# Editing a minibinder against an acyl carrier protein

The target was an acyl carrier protein, a small helical protein that carries growing acyl chains between enzymes. The site lay along one helix, with a neighbouring loop and nearby helices at its edges.

Target sequence: MSTGTTSEATPGTASPASPVSPAEIRAFVLAALREMNYDTSEVDDDTPLGPAGADLESLALAELGVRVEERFGVRFEDDEAEQLGTMTVGGFGAAVAARLRAAAAGGPA

The starting minibinder had 88 residues: PRSERRRFRRRLRRALYQFIRRQLGAPLLEPPPGPPGPPPPDLFRAILRRRLLRYLRLAMALFAPYFPDLPEEIEEIKDEFLDLIDRQ

Predicted structure:
Amino acid sequence: MSTGTTSEATPGTASPASPVSPAEIRAFVLAALREMNYDTSEVDDDTPLGPAGADLESLALAELGVRVEERFGVRFEDDEAEQLGTMTVGGFGAAVAARLRAAAAGGPA
Amino acid sequence: PRSERRRFRRRLRRALYQFIRRQLGAPLLEPPPGPPGPPPPDLFRAILRRRLLRYLRLAMALFAPYFPDLPEEIEEIKDEFLDLIDRQ
Repeated sequence: MSTGTTSEATPGTASPASPVSPAEIRAFVLAALREMNYDTSEVDDDTPLGPAGADLESLALAELGVRVEERFGVRFEDDEAEQLGTMTVGGFGAAVAARLRAAAAGGPA
Repeated sequence: PRSERRRFRRRLRRALYQFIRRQLGAPLLEPPPGPPGPPPPDLFRAILRRRLLRYLRLAMALFAPYFPDLPEEIEEIKDEFLDLIDRQ
């Protein structure tokens, strides 16, 4: 039973990195797109984020990146940001989850 | 060509204006707690500046391969919108 998560709930952001799933990141992305007035009813994991899929309206992608960086404590380097324009929604969620997992593995939990 | 660059510039400015408007119309990331008072306008502006700069950095990274002159365009727009934020 994995309910024995030690006293991780309280001390701000120093707690052990819980695994933020790609599904949680995807849900945040869809909510952010809706807040930016995008229709997400046709958006699925295969929907491209960048200009090939979201046209020039993918300027919301830049705002999405800001929201993701702030929500999940990640920072996209410039070469990583270039790759965001070629990702799908599902690929983006997996990439952010992998970064969070790598950060947890490299640091104390 | 030039017409696509002009169209992109117009879309970028519209997107930035709407981005700023959303930040001005929404509570801060965290609404000011407690009773009404003059909350810190400097904190509000600092948050808006940080978000603007992050937004423009990501936009530059996303679109620079398509528009070689984009960094110059973004610098001009950045100064304009930083001034707008400072007046808020």

All structures and binding changes here came from computer prediction, and none were measured.

At the outset, the binder's first helix lay against target Leu59, Glu63 and Met36. Its second helix covered target Ser58 through Val66 and reached Ala81 and Leu84, with arginines pairing with target Glu69 and Glu70. Each step edited the running best, initially this starting design.

## Step 1: R11A/Y55H/R57Y

The predicted affinity of R11A/Y55H/R57Y came out far behind the start. Binder Tyr55 had rested against target Ala62 and Glu63, Arg57 had sat near the like-charged target Arg75, and Arg11 had only grazed the target around Leu59. The variant could not be placed reliably, so its contacts were unknown. The smaller, more polar histidine may have covered Ala62 less well.

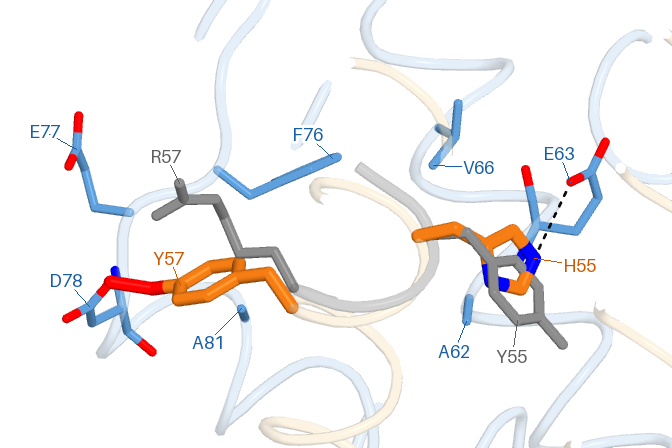
Y55H and R57Y near target Ala62, Glu63 and Asp78, with old side chains gray, new ones orange and target residues blue. In every panel, a dashed line is a polar contact in that particular model; the text follows the consensus of the predictions, so the two can differ.

## Step 2: R11N/R22T

Relative to the running best, R11N/R22T was predicted to bind worse, with no dependable binding geometry. Binder Arg11 had been marginal, but Arg22, also on the first helix, had leaned on target Met36 and formed a salt bridge with Glu63. Threonine has neither that reach nor that charge, a plausible cost despite removing a positive charge near target Arg67.

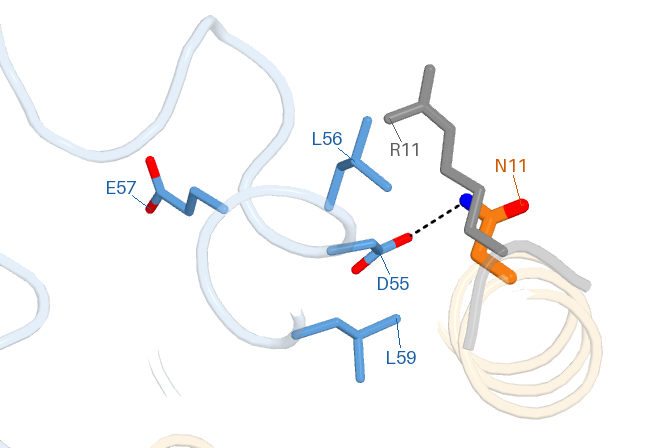
R11N beside target Asp55, Leu56, Glu57 and Leu59.

## Step 3: A15W/A61Y/L62E

A15W/A61Y/L62E was a large predicted setback and left the binder's position uncertain. Binder Ala15 had touched target Leu59, and binder Ala61 had touched target Ala81, so bulky rings may have crowded both spots. Binder Leu62 had sat among target Leu61, Ala62 and Leu84, greasy surroundings that would poorly compensate a glutamate for shedding water.

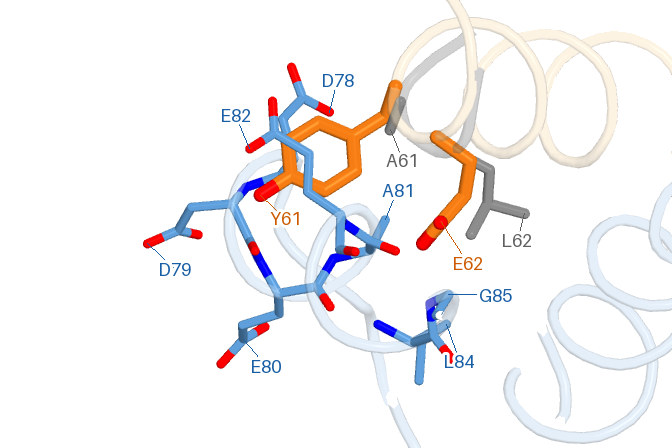
L62E and A61Y laid onto the earlier design's pose, near target Ala81, Glu82 and Leu84.

## Step 4: R51H/Y55L/L58F

In modelled affinity, R51H/Y55L/L58F trailed the running best, and no convincing complex emerged. All three positions were on the binder's second helix. The edits removed Arg51, which had paired with target Glu70, took away the ring over target Ala62 and Glu63, and enlarged the side chain facing target Gly65 and Val66. Their effects could not be separated.

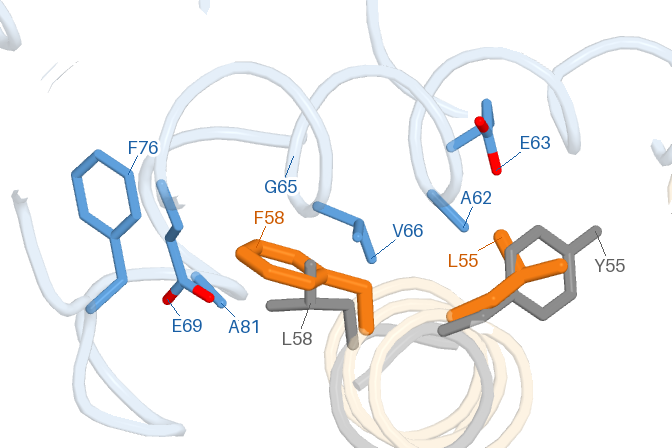
L58F and Y55L near target Ala62, Glu63, Gly65 and Val66.

## Step 5: R22I/L58F

R22I/L58F was also expected to bind worse than the running best. The variant had no trustworthy placement, so the fit of binder Phe58 could not be judged. Like threonine earlier, isoleucine at binder position 22 could not form a salt bridge with target Glu63, and that loss could have masked whatever the ring contributed.

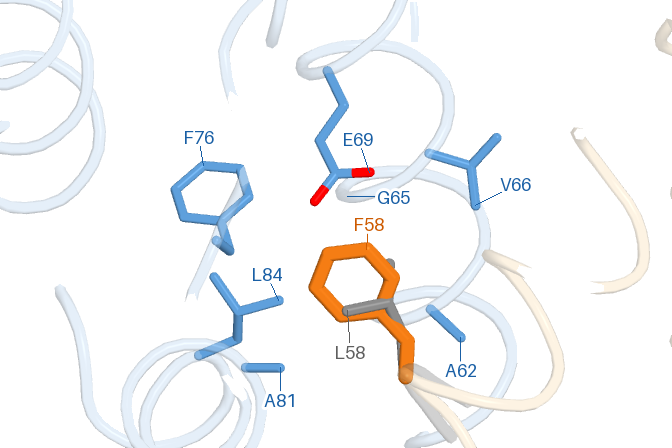
L58F facing target Ala62, Gly65, Val66 and Phe76.

## Step 6: R50L/R54L/L58I

For R50L/R54L/L58I, the prediction was a large setback, again without a settled complex. Binder Arg50 had made no consistent contact, but Arg54 had paired with target Glu69, which leucine cannot do. Isoleucine also branches closer to the backbone than binder Leu58 did, and may have fitted less well over target Ala62, Gly65 and Val66.

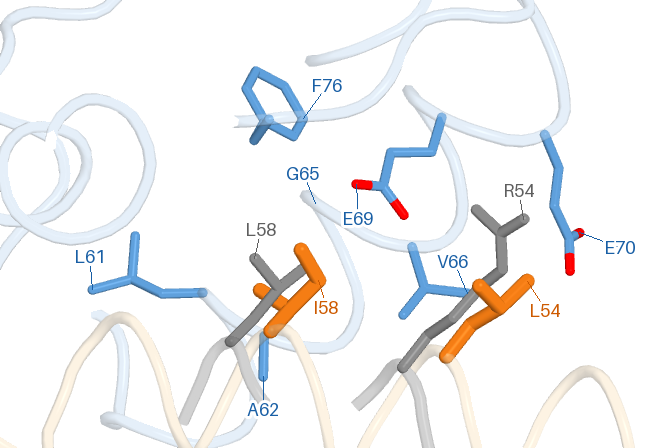
L58I and R54L near target Gly65, Val66 and Glu69.

## Step 7: F8S/R11M/A61Y

The computed affinity of F8S/R11M/A61Y fell far behind, and the binder's placement was unresolved. Serine removed the binder Phe8 ring that had lain against target Leu59, while methionine replaced the peripheral Arg11. Tyrosine at binder position 61, opposite target Ala81, had now appeared in two heavy losses, which suggested limited room without proving it.

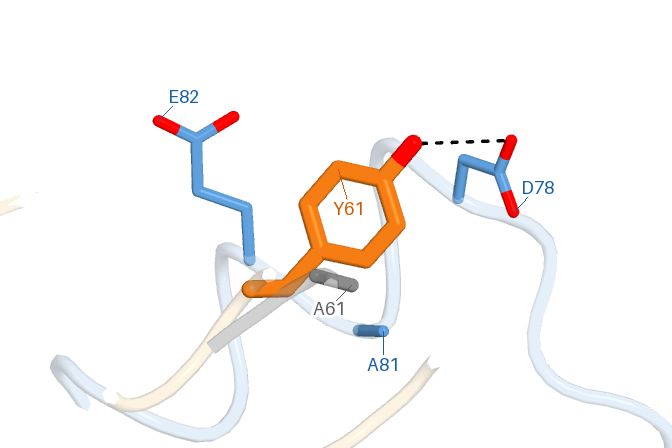
A61Y beside target Asp78, Ala81 and Glu82.

## Step 8: R21E/Y55F/L58F

Relative to the running best, R21E/Y55F/L58F was predicted to bind better, and it was carried forward. Binder Phe58 kept the leucine's contacts with target Ala62, Gly65 and Val66 and extended to Glu69, Phe76, Ala81 and Leu84. Glycine has no side chain, so it plausibly left a hollow for the ring. Binder Phe55 retained the tyrosine's contacts, and position 21 had no stable contact before or after.

L58F made the most visible difference, but it had lost in steps 4 and 5. Any benefit apparently depended on its company, perhaps on keeping binder Arg22, Arg51 and a ring at 55.

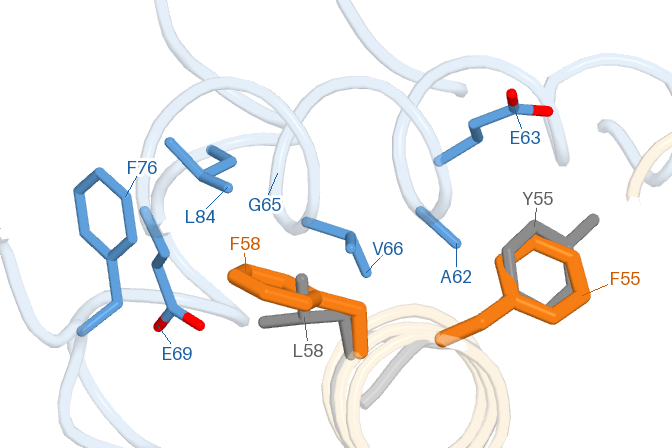
L58F and Y55F against target Ala62, Glu63, Gly65, Val66 and Phe76.

## Step 9: P27I/F63I

P27I/F63I was a predicted improvement and became the running best. Binder Ile63 still met target Ser58 and Leu59, though it lost the phenylalanine's contact with Leu56. Elsewhere, binder Arg54 gained a hydrogen bond to the target Phe76 backbone, and binder Leu62 reached target Ser58. The smaller side chain may have let the helix settle. Position 27 made no lasting contact, though replacing its proline could have steadied the first helix.

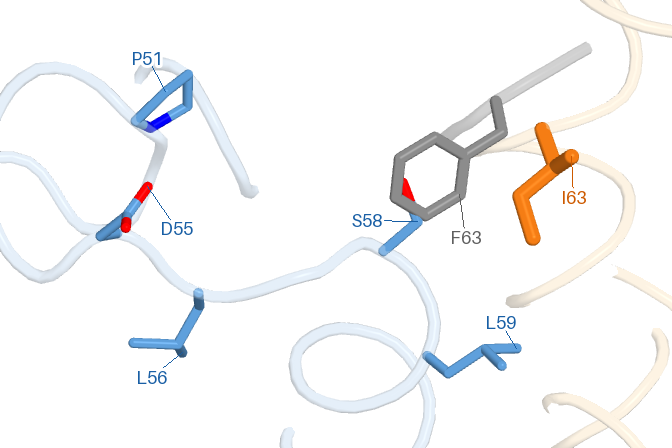
F63I near target Leu56, Ser58 and Leu59.

## Step 10: R57Y/F58N/L62I

The predicted affinity of R57Y/F58N/L62I came out far behind the running best. Binder Asn58 touched and hydrogen-bonded to target Ala62 but gave up the ring's other contacts, probably the main cost. Binder Tyr57 exchanged the salt bridge that Arg57 had by then formed with target Asp78 for a bond to its backbone. Binder Ile62 traded target Glu82 for Leu84, and binder Ile63 lost target Ser58.

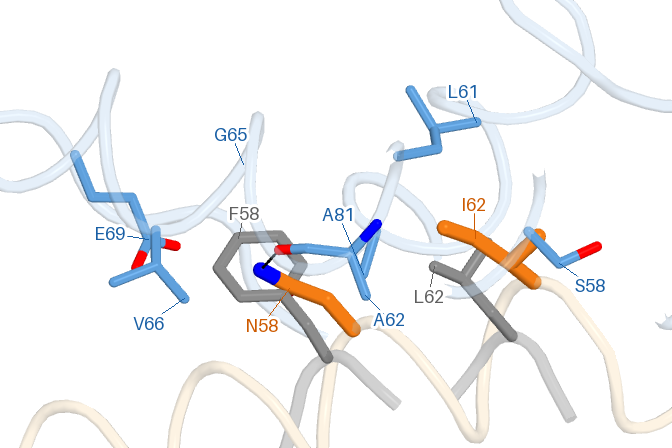
F58N and L62I near target Ser58, Leu61, Ala62 and Gly65.

## Step 11: R51L/F58I/L62F

R51L/F58I/L62F was expected to bind far worse than the running best. Binder Ile58 reached only target Ala62, Gly65 and Val66, and binder Leu51 lost the salt bridge to target Glu70. Binder Arg54 also lost its backbone bond to target Phe76. Binder Phe62 picked up target Ala81 and Leu84, and binder Arg57 found Glu69 and the Phe76 backbone, but these gains apparently could not compensate.

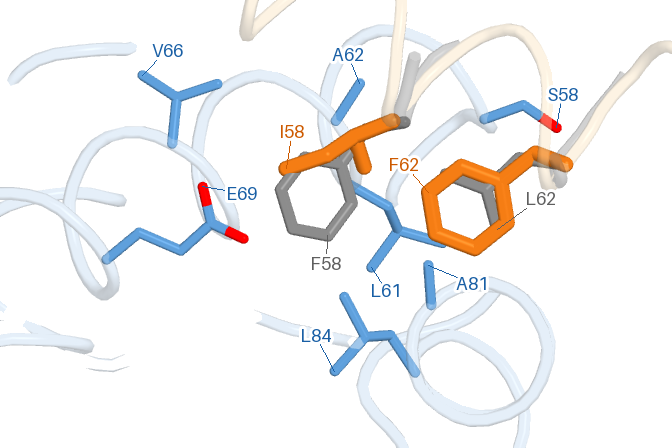
F58I and L62F near target Ala62, Val66, Ala81 and Leu84.

## Step 12: L12F/R57F

L12F/R57F was computed to be about neutral, so the running best stayed. Binder Phe12 touched target Leu59 as the leucine had. Binder Phe57 gave up the salt bridge with target Asp78 and lay against Glu77, Asp78 and Ala81, while binder Arg11 lost a salt bridge to target Glu57. New packing may have offset the lost charge pairs.

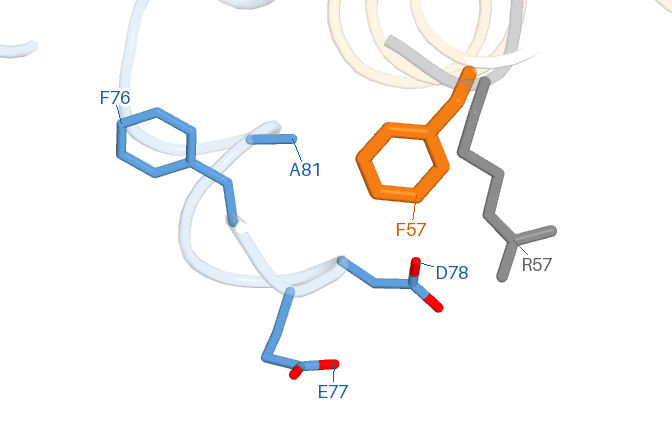
R57F beside target Glu77, Asp78 and Ala81.

## Step 13: R14E/A26I/R57E

In predicted affinity, R14E/A26I/R57E came out ahead, and all three edits were kept. Binder Glu57 paired with target Arg75 in place of the old bridge to Asp78. That partner was also close to binder Arg54, so the acid may have eased their repulsion. Binder Ile26 reached target Arg67, which the alanine had not, and Arg54 gained contact with target Val66. Position 14 had no regular target contact either way.

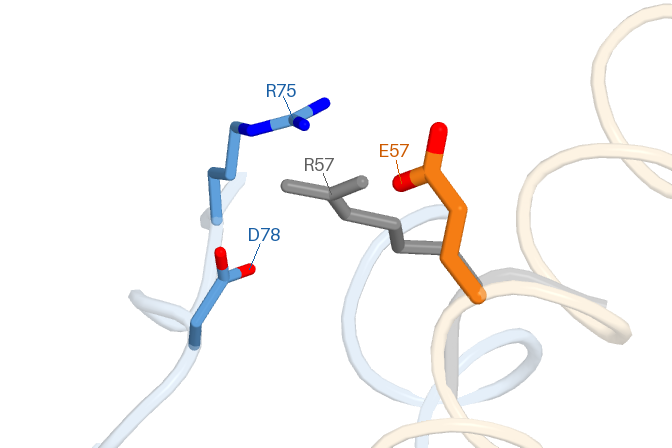
R57E with target Arg75 and Asp78.

## Step 14: F58L/A59P/A61M

Relative to the running best, F58L/A59P/A61M was predicted to bind far worse. Returning to leucine at binder position 58 lost target Glu69, Phe76, Ala81 and Leu84. Binder Pro59 pressed closer to target Leu59 and Ala62, but proline within a helix tends to distort it. Binder Met61 met target Asp78, while binder Leu62 lost target Ala62 and binder Ile63 lost target Ser58, consistent with disturbed packing.

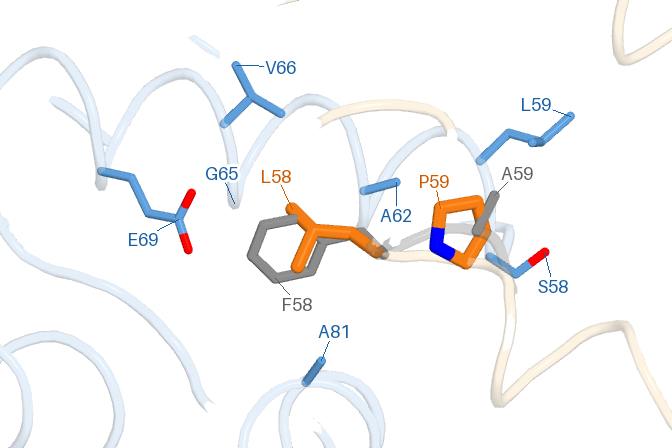
F58L and A59P near target Leu59, Ala62, Gly65 and Val66.

## Step 15: R11F/A59R/I63V

R11F/A59R/I63V was a large setback in the prediction. Binder Phe11 and Arg59 both made fuller contact with target Leu59 than their predecessors had, but binder Leu12 and the shortened Val63 lost it. Valine only brushed target Ser58. The larger newcomers may have displaced better-fitting contacts around this hydrophobic residue.

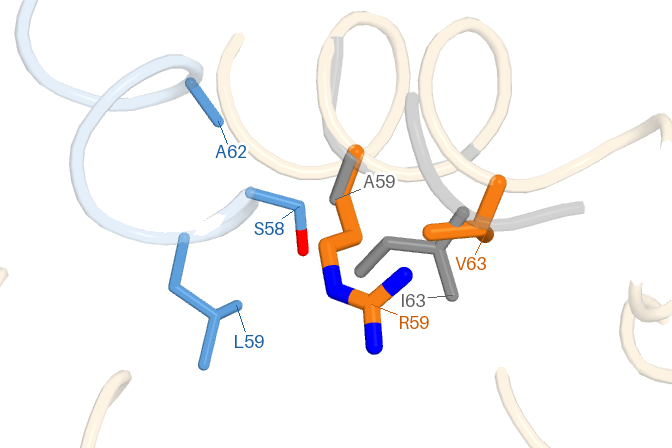
A59R and I63V near target Ser58, Leu59 and Ala62.

## Step 16: A15I/R54K

The modelled affinity of A15I/R54K came out behind. Binder Lys54 kept the salt bridge to target Glu69 and the bond to the Phe76 backbone, while binder Ile15 added target Leu56 and binder Gln23 bonded to target Glu63. However, Lys54 no longer lay against target Arg75, and binder Glu57 lost its bridge to that residue and sat near the like-charged target Asp78. That rearrangement may explain the decline.

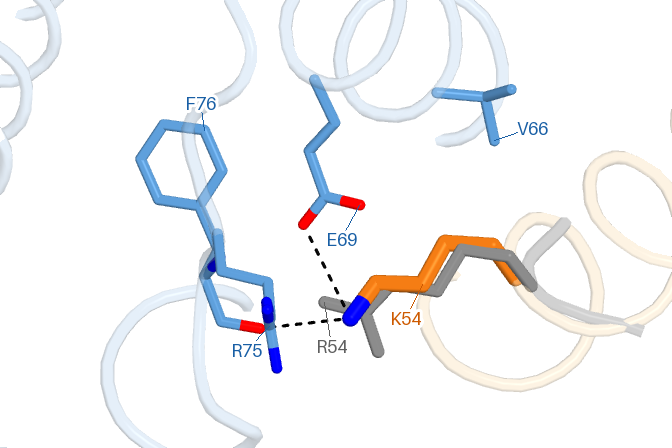
R54K with target Val66, Glu69, Arg75 and Phe76.

## Step 17: R22K/L62E

R22K/L62E was expected to bind far worse than the running best. Binder Lys22 preserved the bridge to target Glu63 but lost Met36. Binder Glu62 lost target Ala62 and Glu82 and put a charge beside target Leu61, probably an unfavorable setting, as in step 3. Binder Ile26 and Ile63 also slipped off target Arg67 and Ser58, respectively.

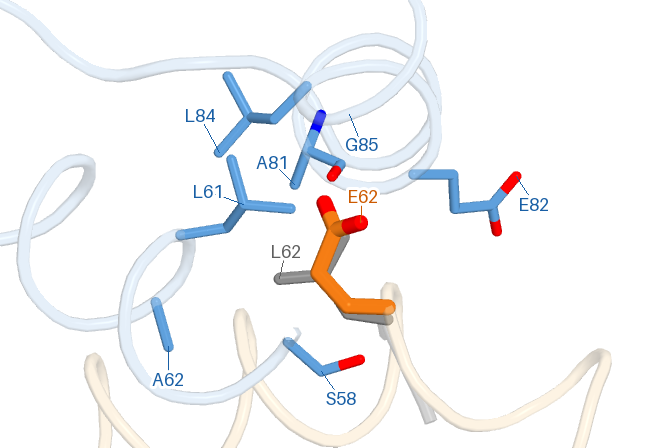
L62E near target Ser58, Leu61, Ala62 and Glu82.

## Step 18: R54F/I63A

R54F/I63A was a large predicted setback, with no reliable arrangement of the complex. Phenylalanine could supply neither binder Arg54's salt bridge to target Glu69 nor its hydrogen bond to the Phe76 backbone. Alanine removed most of the binder side chain that had met target Ser58 and Leu59. Either loss could have mattered.

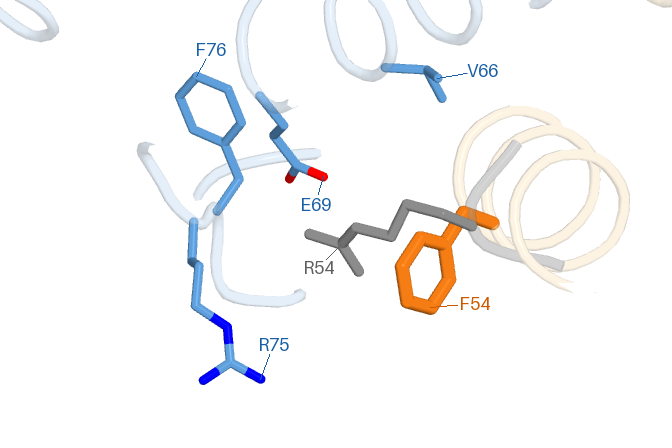
R54F near target Val66, Glu69, Arg75 and Phe76.

## What this target wants from a binder

The overall best came from step 13 and carried R14E/R21E/A26I/P27I/Y55F/R57E/L58F/F63I. It was predicted to bind far better than the start, with a confidently modelled interface.

Final sequence: PRSERRRFRRRLREALYQFIERQLGIILLEPPPGPPGPPPPDLFRAILRRRLLRFLEFAMALIAPYFPDLPEEIEEIKDEFLDLIDRQ

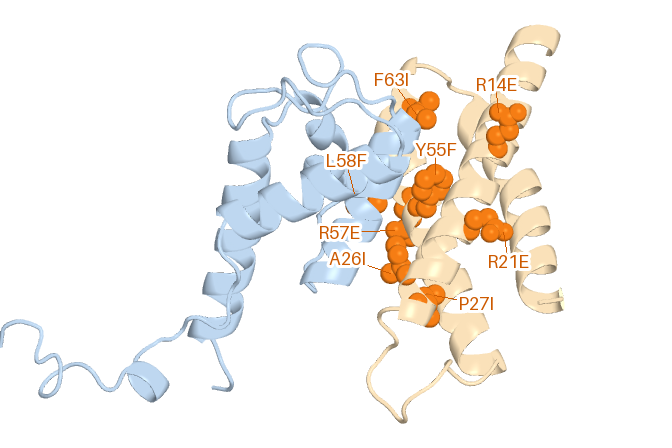
The whole final complex, with the target pale blue, the binder pale orange and side chains that differ from the start as orange spheres.

Every step combined edits, so these preferences were inferences. The predictions favored a hydrophobic center on the binder's second helix: Phe58 between target Gly65, Phe76 and Leu84, Phe55 over target Ala62 and Glu63, Leu62 beside target Leu61, and Ile63 against target Ser58 and Leu59. On the first helix, binder Leu12 and Ala15 covered target Leu59, Phe19 met target Glu63 and Val66, and Ile26 reached target Arg67.

Around that center, the predictions favored matched charges: binder Arg22 for target Glu63, Arg50 and Arg51 for Glu70, Arg54 for Glu69 and the Phe76 backbone, and Glu57 for Arg75. Variants with lysine at binder position 22 or 54 fell behind despite keeping the charge.

The predictions argued against replacing those arginines, shrinking binder Phe58 or Ile63, putting an acid at binder position 62, and introducing proline or bulky side chains at binder positions 59 and 61.